The target was a nucleotidyltransferase family protein from an unclassified Sulfuricurvum, possibly a single domain: MTKSLILNFLQQNKEMIKTKYQVKQIGLFGSYVKGLETDESDIDILVDMPSSFDNYYDLKEFLESSLQKRVDLGLIGTVREHLKEKILSEVEYVR

The starting binder was an antibody Fv: VH: QVQLVESGGVVVQPGGSLRLSCAASGFDFDLYGLHWVRQAPGKGLEWVSLITLPADLIHYSDSVKGRFTISRDNSKNSLYLQMNSLRTEDTALYYCAKESRFFTIGPGFDAWGQGTLVTVSS VL: QSVLTQPPSASGTPGQRVTISCSGSSANSGRSDFNWYQHLPGTAPKLLIYSNSRRPSGVPDRFSGSKSGTSASLAISGLQSEDEADYYCAAMGRRAPTVFGGGTKLTVL

Folding the sequences together gives this model.
Amino acid sequence: MTKSLILNFLQQNKEMIKTKYQVKQIGLFGSYVKGLETDESDIDILVDMPSSFDNYYDLKEFLESSLQKRVDLGLIGTVREHLKEKILSEVEYVR
Amino acid sequence: QVQLVESGGVVVQPGGSLRLSCAASGFDFDLYGLHWVRQAPGKGLEWVSLITLPADLIHYSDSVKGRFTISRDNSKNSLYLQMNSLRTEDTALYYCAKESRFFTIGPGFDAWGQGTLVTVSS
Amino acid sequence: QSVLTQPPSASGTPGQRVTISCSGSSANSGRSDFNWYQHLPGTAPKLLIYSNSRRPSGVPDRFSGSKSGTSASLAISGLQSEDEADYYCAAMGRRAPTVFGGGTKLTVL
Repeated sequence: MTKSLILNFLQQNKEMIKTKYQVKQIGLFGSYVKGLETDESDIDILVDMPSSFDNYYDLKEFLESSLQKRVDLGLIGTVREHLKEKILSEVEYVR
Repeated sequence: QVQLVESGGVVVQPGGSLRLSCAASGFDFDLYGLHWVRQAPGKGLEWVSLITLPADLIHYSDSVKGRFTISRDNSKNSLYLQMNSLRTEDTALYYCAKESRFFTIGPGFDAWGQGTLVTVSS
Repeated sequence: QSVLTQPPSASGTPGQRVTISCSGSSANSGRSDFNWYQHLPGTAPKLLIYSNSRRPSGVPDRFSGSKSGTSASLAISGLQSEDEADYYCAAMGRRAPTVFGGGTKLTVL
């Protein structure tokens, strides 16, 4: 599992993810973006999506079953602006 | 030295209302999901409600949906639970709990308070 | 009853190994991650195991967790009297971010 494989997967499924789960933005962060991943590393994904636990659960399950690895799915929502910029500097969004 | 301290538990009558508070310290409060979990006398732990960042994700157990409202005030590092239309089965020790990783849900609660007792009886 | 089923009690003698089971359903496609909590009477619950088998800092290595399919197991080796507590498994459910098992009261004889 590599950064490029994860980003290609997210890109290929971008429109379905946005439509089905009402996701505004999705990106990869953490160890895979930094090149520090190990075989034990979880895939860290950030999403901007409306408040819906059902959609959060279903998206997490879709990502984990598709990628065959544990996914830490983070919600970035409407956070304080300076926290968003700090986090955004480390995130690689799909186009 | 992460700390969570609940308060506001008292004896109330059925149909009454009560607001619980949870004061937090020792961590960056607004980065973490926060939960209420309760334990009725002689029973196990039951998840009650979740709030992540302000209004990003709010969710309730079916047993309290429509009656309880979770909220947070990041300027005061405080979590709240407004409980309306209380029933005898809401009698429990109420804990607040913190997600172990910021932005995410599910890796477990690495900090809990000692709980505040709510008794609903005539 | 809860989605996660635990035996209501378990017992052992000091120095022995005790295992507590937690049976889930296939609702999470067999990919659910299990957490374990220790609850000593009169104290706050404590996270013992997360992500099936990982220990938080400060949890002794005599506590271990494992998962097989939709079931999880907590093992306590070198049993000590202070291990007498309630133990809960937990996992994300479809309707709740955390579903607790019914709990297991461990008695140290």

The site combined a helix carrying Phe53, Tyr56 and Tyr57, strands bearing Asp44, Asp72 and Leu75, and loops containing Arg70 and Arg80. Numbering is sequential along each chain, with antibody residues marked VH or VL and the target's unmarked. Every structure and binding outcome here was computed, not measured. Each trial was compared with the reference, the best design up to that point.

In the first trial, VL aspartate 33 to arginine with VL arginine 54 to lysine was expected to leave binding about unchanged. VL Arg33 traded a salt bridge with Arg70 for bridges to Asp42 and Asp72, while VL Lys54 lost its hold on Glu40 and Asp42. Gains and losses perhaps cancelled, and the starting design remained the reference.

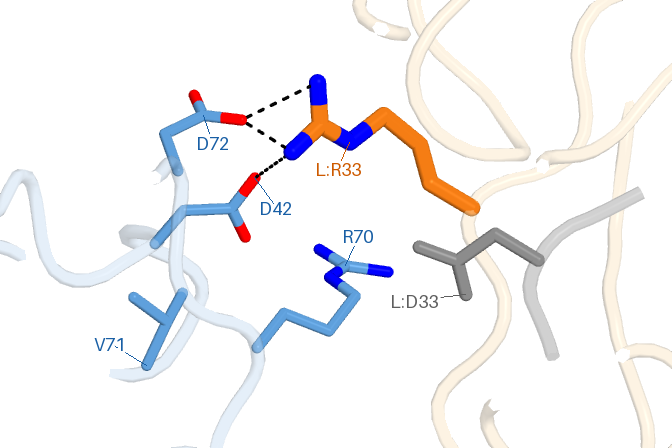
VL aspartate 33 to arginine, with the old side chain gray, the new one orange, and target residues including Asp42, Arg70 and Asp72 blue. Only one of the repeated predictions is pictured each time, with dashes for its possible hydrogen bonds; the description keeps to bonds found in a majority of the models.

The predicted effect of VH threonine 104 to arginine with VL arginine 94 to threonine was negative. VH Arg104 reached Phe29 and paired with Asp44, but VL Thr94, short and uncharged, gave up the salt bridge to Asp58. Neither was kept.

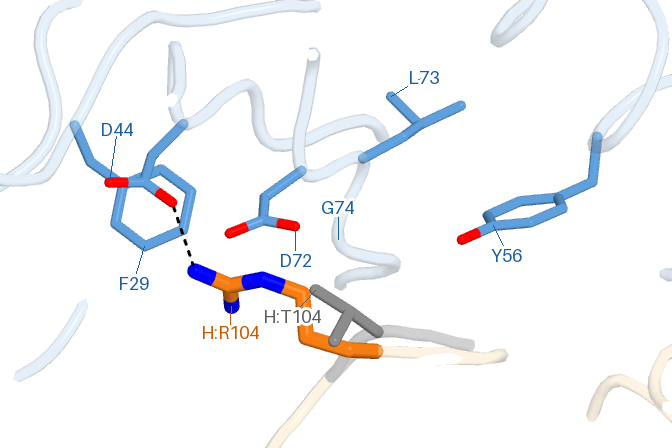
VH threonine 104 to arginine, near Phe29, Asp44 and Asp72.

When VH leucine 57 to phenylalanine and VH arginine 101 to lysine were introduced, predicted binding improved. The ring kept leucine's contacts with Ser51, Ser52, Phe53 and Leu75 and added Tyr56, plausibly filling this aromatic patch better. VH Lys101 preserved the bridges to Asp44 and Asp72 and also lay against the latter. The pair entered the reference together.

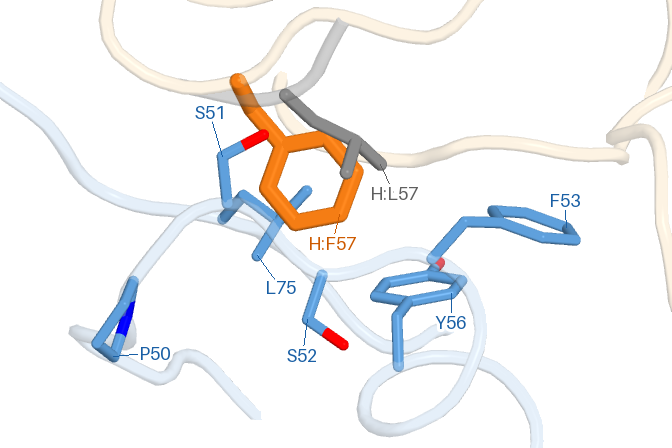
VH leucine 57 to phenylalanine, near Phe53, Tyr56 and Leu75.

VH leucine 53 to glutamine with VH isoleucine 105 to tyrosine was expected to weaken binding. Polar VH Gln53 left Ile76 and Gly77 for Arg80, and VH Tyr105 lost its packing and backbone hydrogen bond with Tyr56. VH Phe57 also shed three contacts, suggesting that the new ring crowded it. The reference stood.

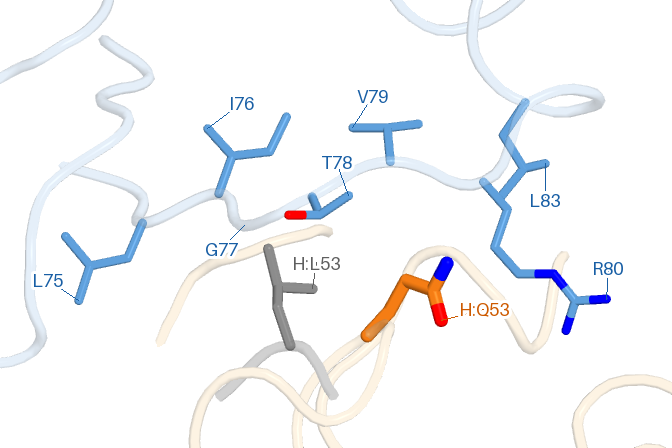
VH leucine 53 to glutamine, near Ile76, Gly77 and Arg80.

The modelled effect of VH phenylalanine 57 to isoleucine with VL aspartate 33 to glycine was negative, so both were dropped. Isoleucine touched the same residues as the ring, though perhaps less snugly. Glycine, having no side chain, forfeited the Arg70 salt bridge.

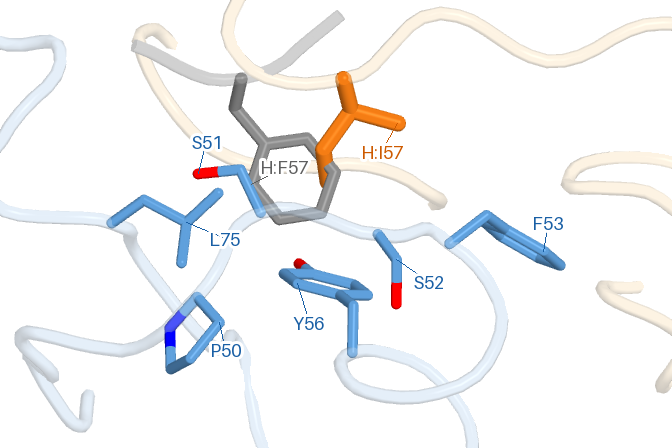
VH phenylalanine 57 to isoleucine, near Phe53, Tyr56 and Leu75.

When VH aspartate 56 to asparagine, VH lysine 101 to asparagine and VL asparagine 52 to glutamate went in, predicted binding declined. VH Asn56 lost a hydrogen bond to the Thr78 backbone, and neutral VH Asn101 lost both salt bridges. A new bridge from VL Glu52 to Arg70 apparently could not compensate, and none was retained.

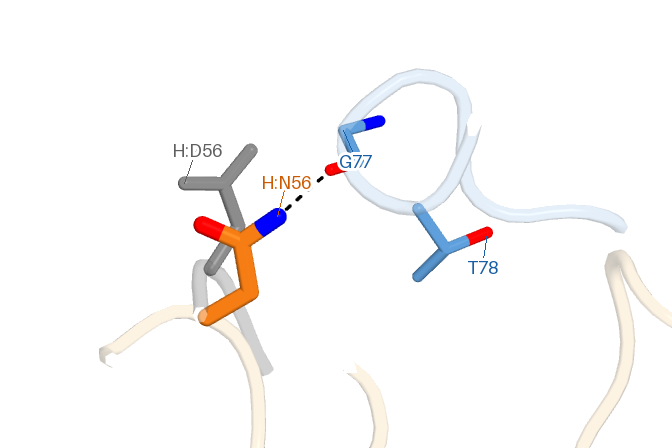
VH aspartate 56 to asparagine, near Gly77 and Thr78.

VH phenylalanine 57 to leucine with VL arginine 94 to tyrosine was expected to weaken binding. The smaller leucine no longer reached Ser51 or Ser52. VL Tyr94 still rested against Tyr57 but had no charge to offer Asp58. The reference was unchanged.

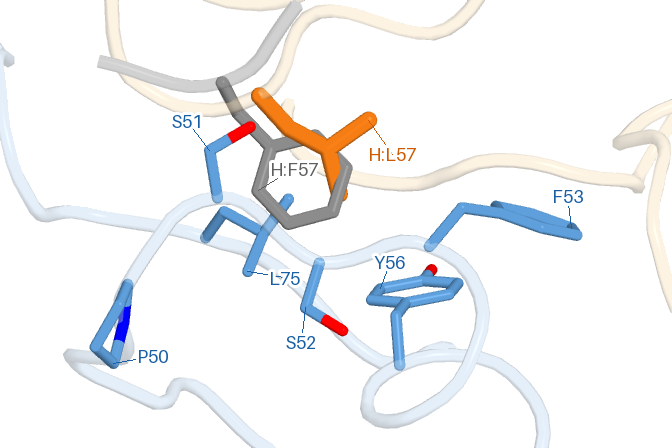
VH phenylalanine 57 to leucine, near Ser51, Ser52 and Phe53.

The predicted effect of VH phenylalanine 57 to leucine, VH phenylalanine 103 to leucine and VL arginine 95 to glycine was strongly negative. VH Leu57 retained only Ser51 and Phe53, while VH Leu103 lost Leu46 and Ile76 but kept its backbone bond to Leu75. VL position 95 merely grazed Phe53 either way, although glycine may have loosened its loop. All three were discarded.

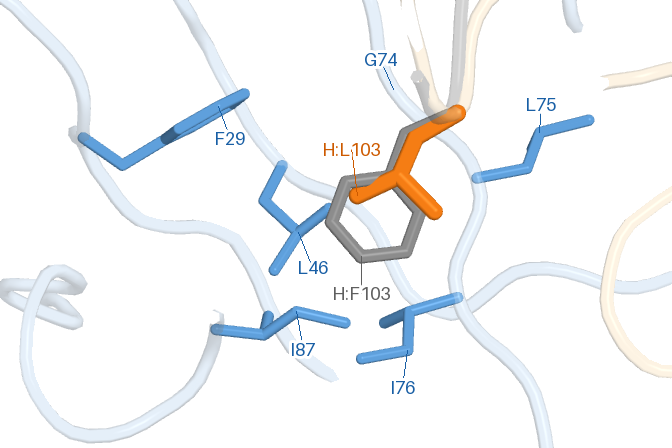
VH phenylalanine 103 to leucine, near Leu46, Leu75 and Ile76.

When VH phenylalanine 57 to serine, VL arginine 31 to tyrosine and VL aspartate 33 to glutamine were introduced, predicted binding fell sharply. Serine replaced all the ring's packing with a hydrogen bond to Ser51. VL Tyr31 lost a salt bridge to Glu61, and VL Gln33 exchanged the Arg70 bridge for a hydrogen bond to Glu64. With nonpolar and charged contacts both diminished, this set was dropped too.

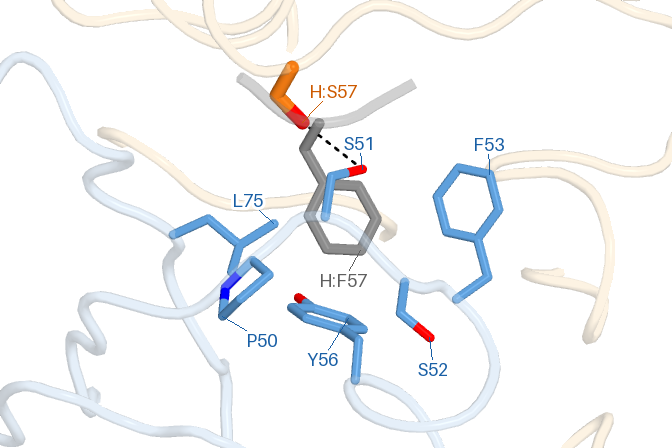
VH phenylalanine 57 to serine, near Ser51, Phe53 and Tyr56.

VH aspartate 30 to serine with VH phenylalanine 102 to leucine was expected to leave binding much as it was. The first mutation removed a salt bridge to Arg80 and the second a contact with Phe29, so both interactions seemed dispensable. The reference stayed.

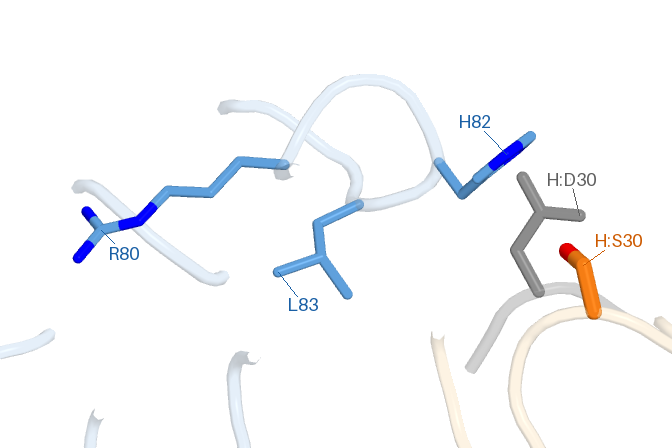
VH aspartate 30 to serine, near Arg80 and Leu83.

The computed effect of VH phenylalanine 57 to leucine, VH threonine 104 to valine and VL alanine 96 to proline was negative. Leucine lost Ser52 and Tyr56, valine touched Asp72 as threonine had, and proline lost a faint contact with Phe53. Nearby, VH Ile58 lost its backbone bond to Ser51. Nothing was carried forward.

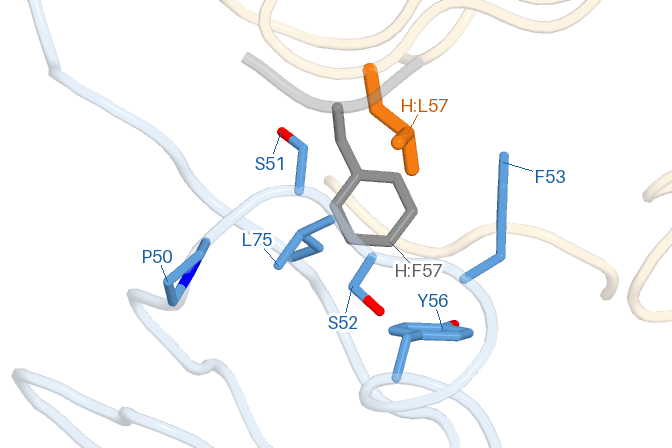
VH phenylalanine 57 to leucine, near Ser52, Tyr56 and Leu75.

When VH phenylalanine 57 to leucine was paired with VL alanine 96 to serine, predicted binding declined, and the reference held. Leucine gained a backbone bond to Ser51 but lost Tyr56. Since VL position 96 only brushed Phe53 before and after, the missing ring was the likelier cause.

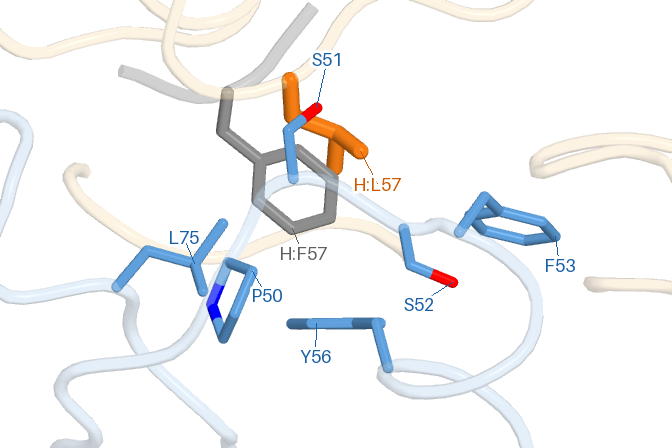
VH phenylalanine 57 to leucine, near Ser51, Phe53 and Tyr56.

VH phenylalanine 103 to leucine with VL arginine 31 to asparagine was expected to improve binding. VH Leu103 made fewer nonpolar contacts but preserved the backbone bond to Leu75. VL Asn31 replaced the Glu61 salt bridge with a hydrogen bond and added a backbone bond involving Arg70, while VL Arg94 gained a bridge to Asp54. These polar gains may have outweighed the lost packing. Both mutations joined the reference, showing that VH Leu103 was tolerable in different company.

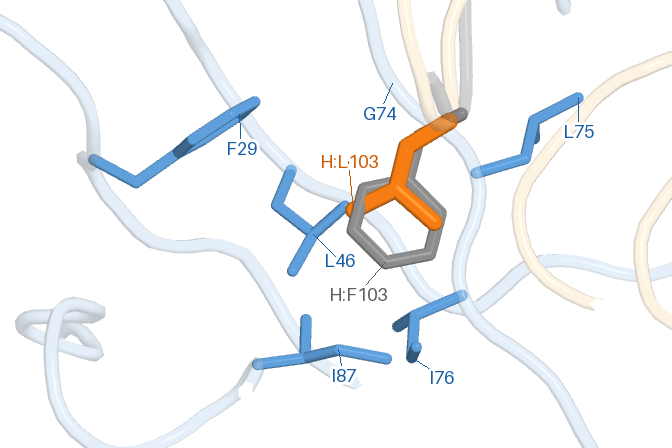
VH phenylalanine 103 to leucine, near Leu46, Leu75 and Ile87.

The predicted effect of VH histidine 59 to asparagine with VL arginine 94 to aspartate was negative. VH Asn59 still touched Phe53, but VL Asp94 lost the bridges to Asp54 and Asp58 and put a negative charge near them, a likely penalty. Neither was adopted.

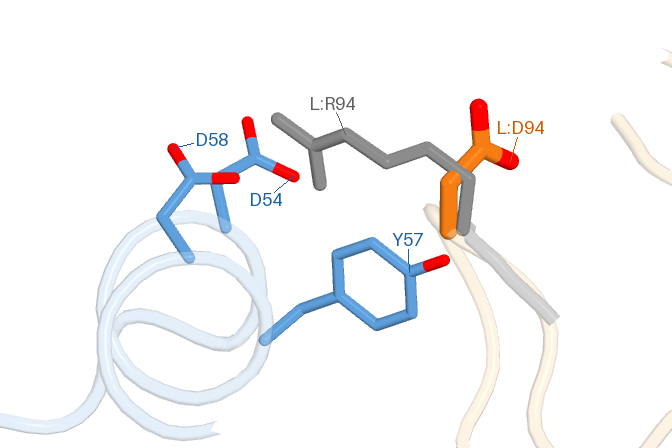
VL arginine 94 to aspartate, near Asp54, Tyr57 and Asp58.

When VH threonine 52 to methionine, VH proline 54 to asparagine and VL glycine 93 to isoleucine were introduced, predicted binding improved. Methionine kept the Leu75 contact with a more hydrophobic side chain. Asparagine stayed against Thr78 and added a hydrogen bond to its backbone, which proline cannot donate. VL Ile93, like glycine, only skimmed Phe53 and Tyr57. Their separate contributions were unresolved, and all three entered the reference.

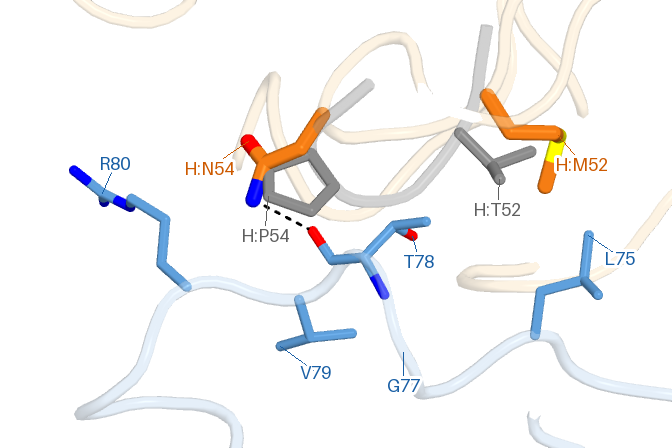
VH proline 54 to asparagine and VH threonine 52 to methionine, near Leu75 and Thr78.

VH leucine 53 to histidine with VL alanine 96 to serine was expected to leave binding roughly as it was. Histidine stayed against Leu75 and traded the Val79 contact for hydrogen bonds to the Leu75 and Ile76 backbone, apparently an even exchange. VL Ser96 again hardly met Phe53. The reference was retained.

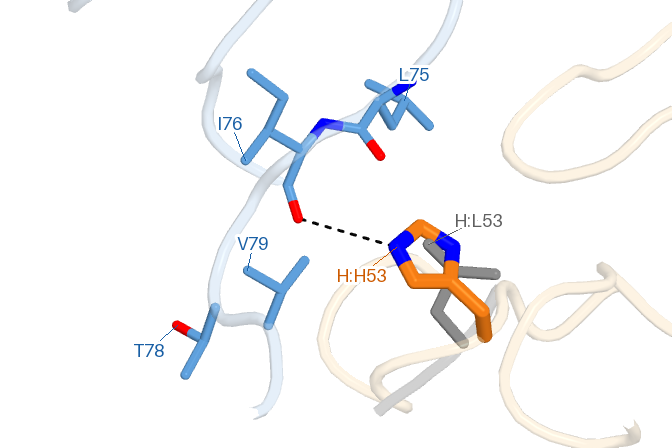
VH leucine 53 to histidine, near Leu75, Ile76 and Val79.

That reference was the best design overall, with a confidently modelled interface and far better predicted binding than the start: VH: QVQLVESGGVVVQPGGSLRLSCAASGFDFDLYGLHWVRQAPGKGLEWVSLIMLNADFIHYSDSVKGRFTISRDNSKNSLYLQMNSLRTEDTALYYCAKESKFLTIGPGFDAWGQGTLVTVSS VL: QSVLTQPPSASGTPGQRVTISCSGSSANSGNSDFNWYQHLPGTAPKLLIYSNSRRPSGVPDRFSGSKSGTSASLAISGLQSEDEADYYCAAMIRRAPTVFGGGTKLTVL

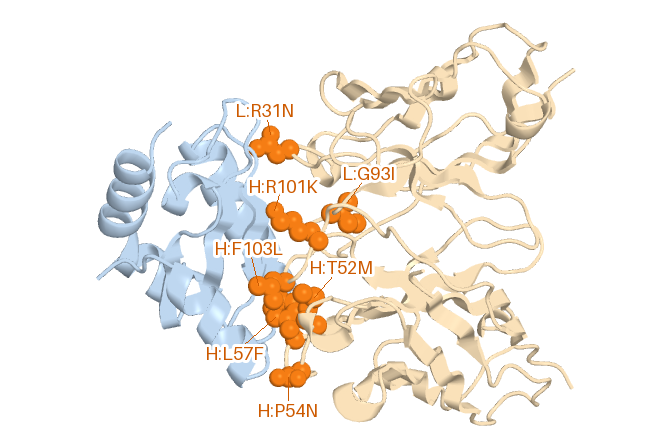
The final complex, with the target pale blue, the binder pale orange and side chains differing from the start as orange spheres.

For this target, the predictions favored an aromatic ring at VH 57 against Phe53, Tyr56 and Leu75, flanked by nonpolar VH Met52 and VH Ile105. They favored positive charges at VH 101, facing Asp44 and Asp72, and at VL 94, facing Asp54 and Asp58. The best design also paired VL Asp33 with Arg70 and hydrogen-bonded to the target backbone through VH Asn54 and VH Leu103. VH positions 30 and 102 appeared forgiving.

Because mutations always came in groups, the clearest warnings were the repeated ones. Every trial that shrank VH Phe57, removed the positive charge at VL 94, or made VL 33 neutral was predicted to weaken binding.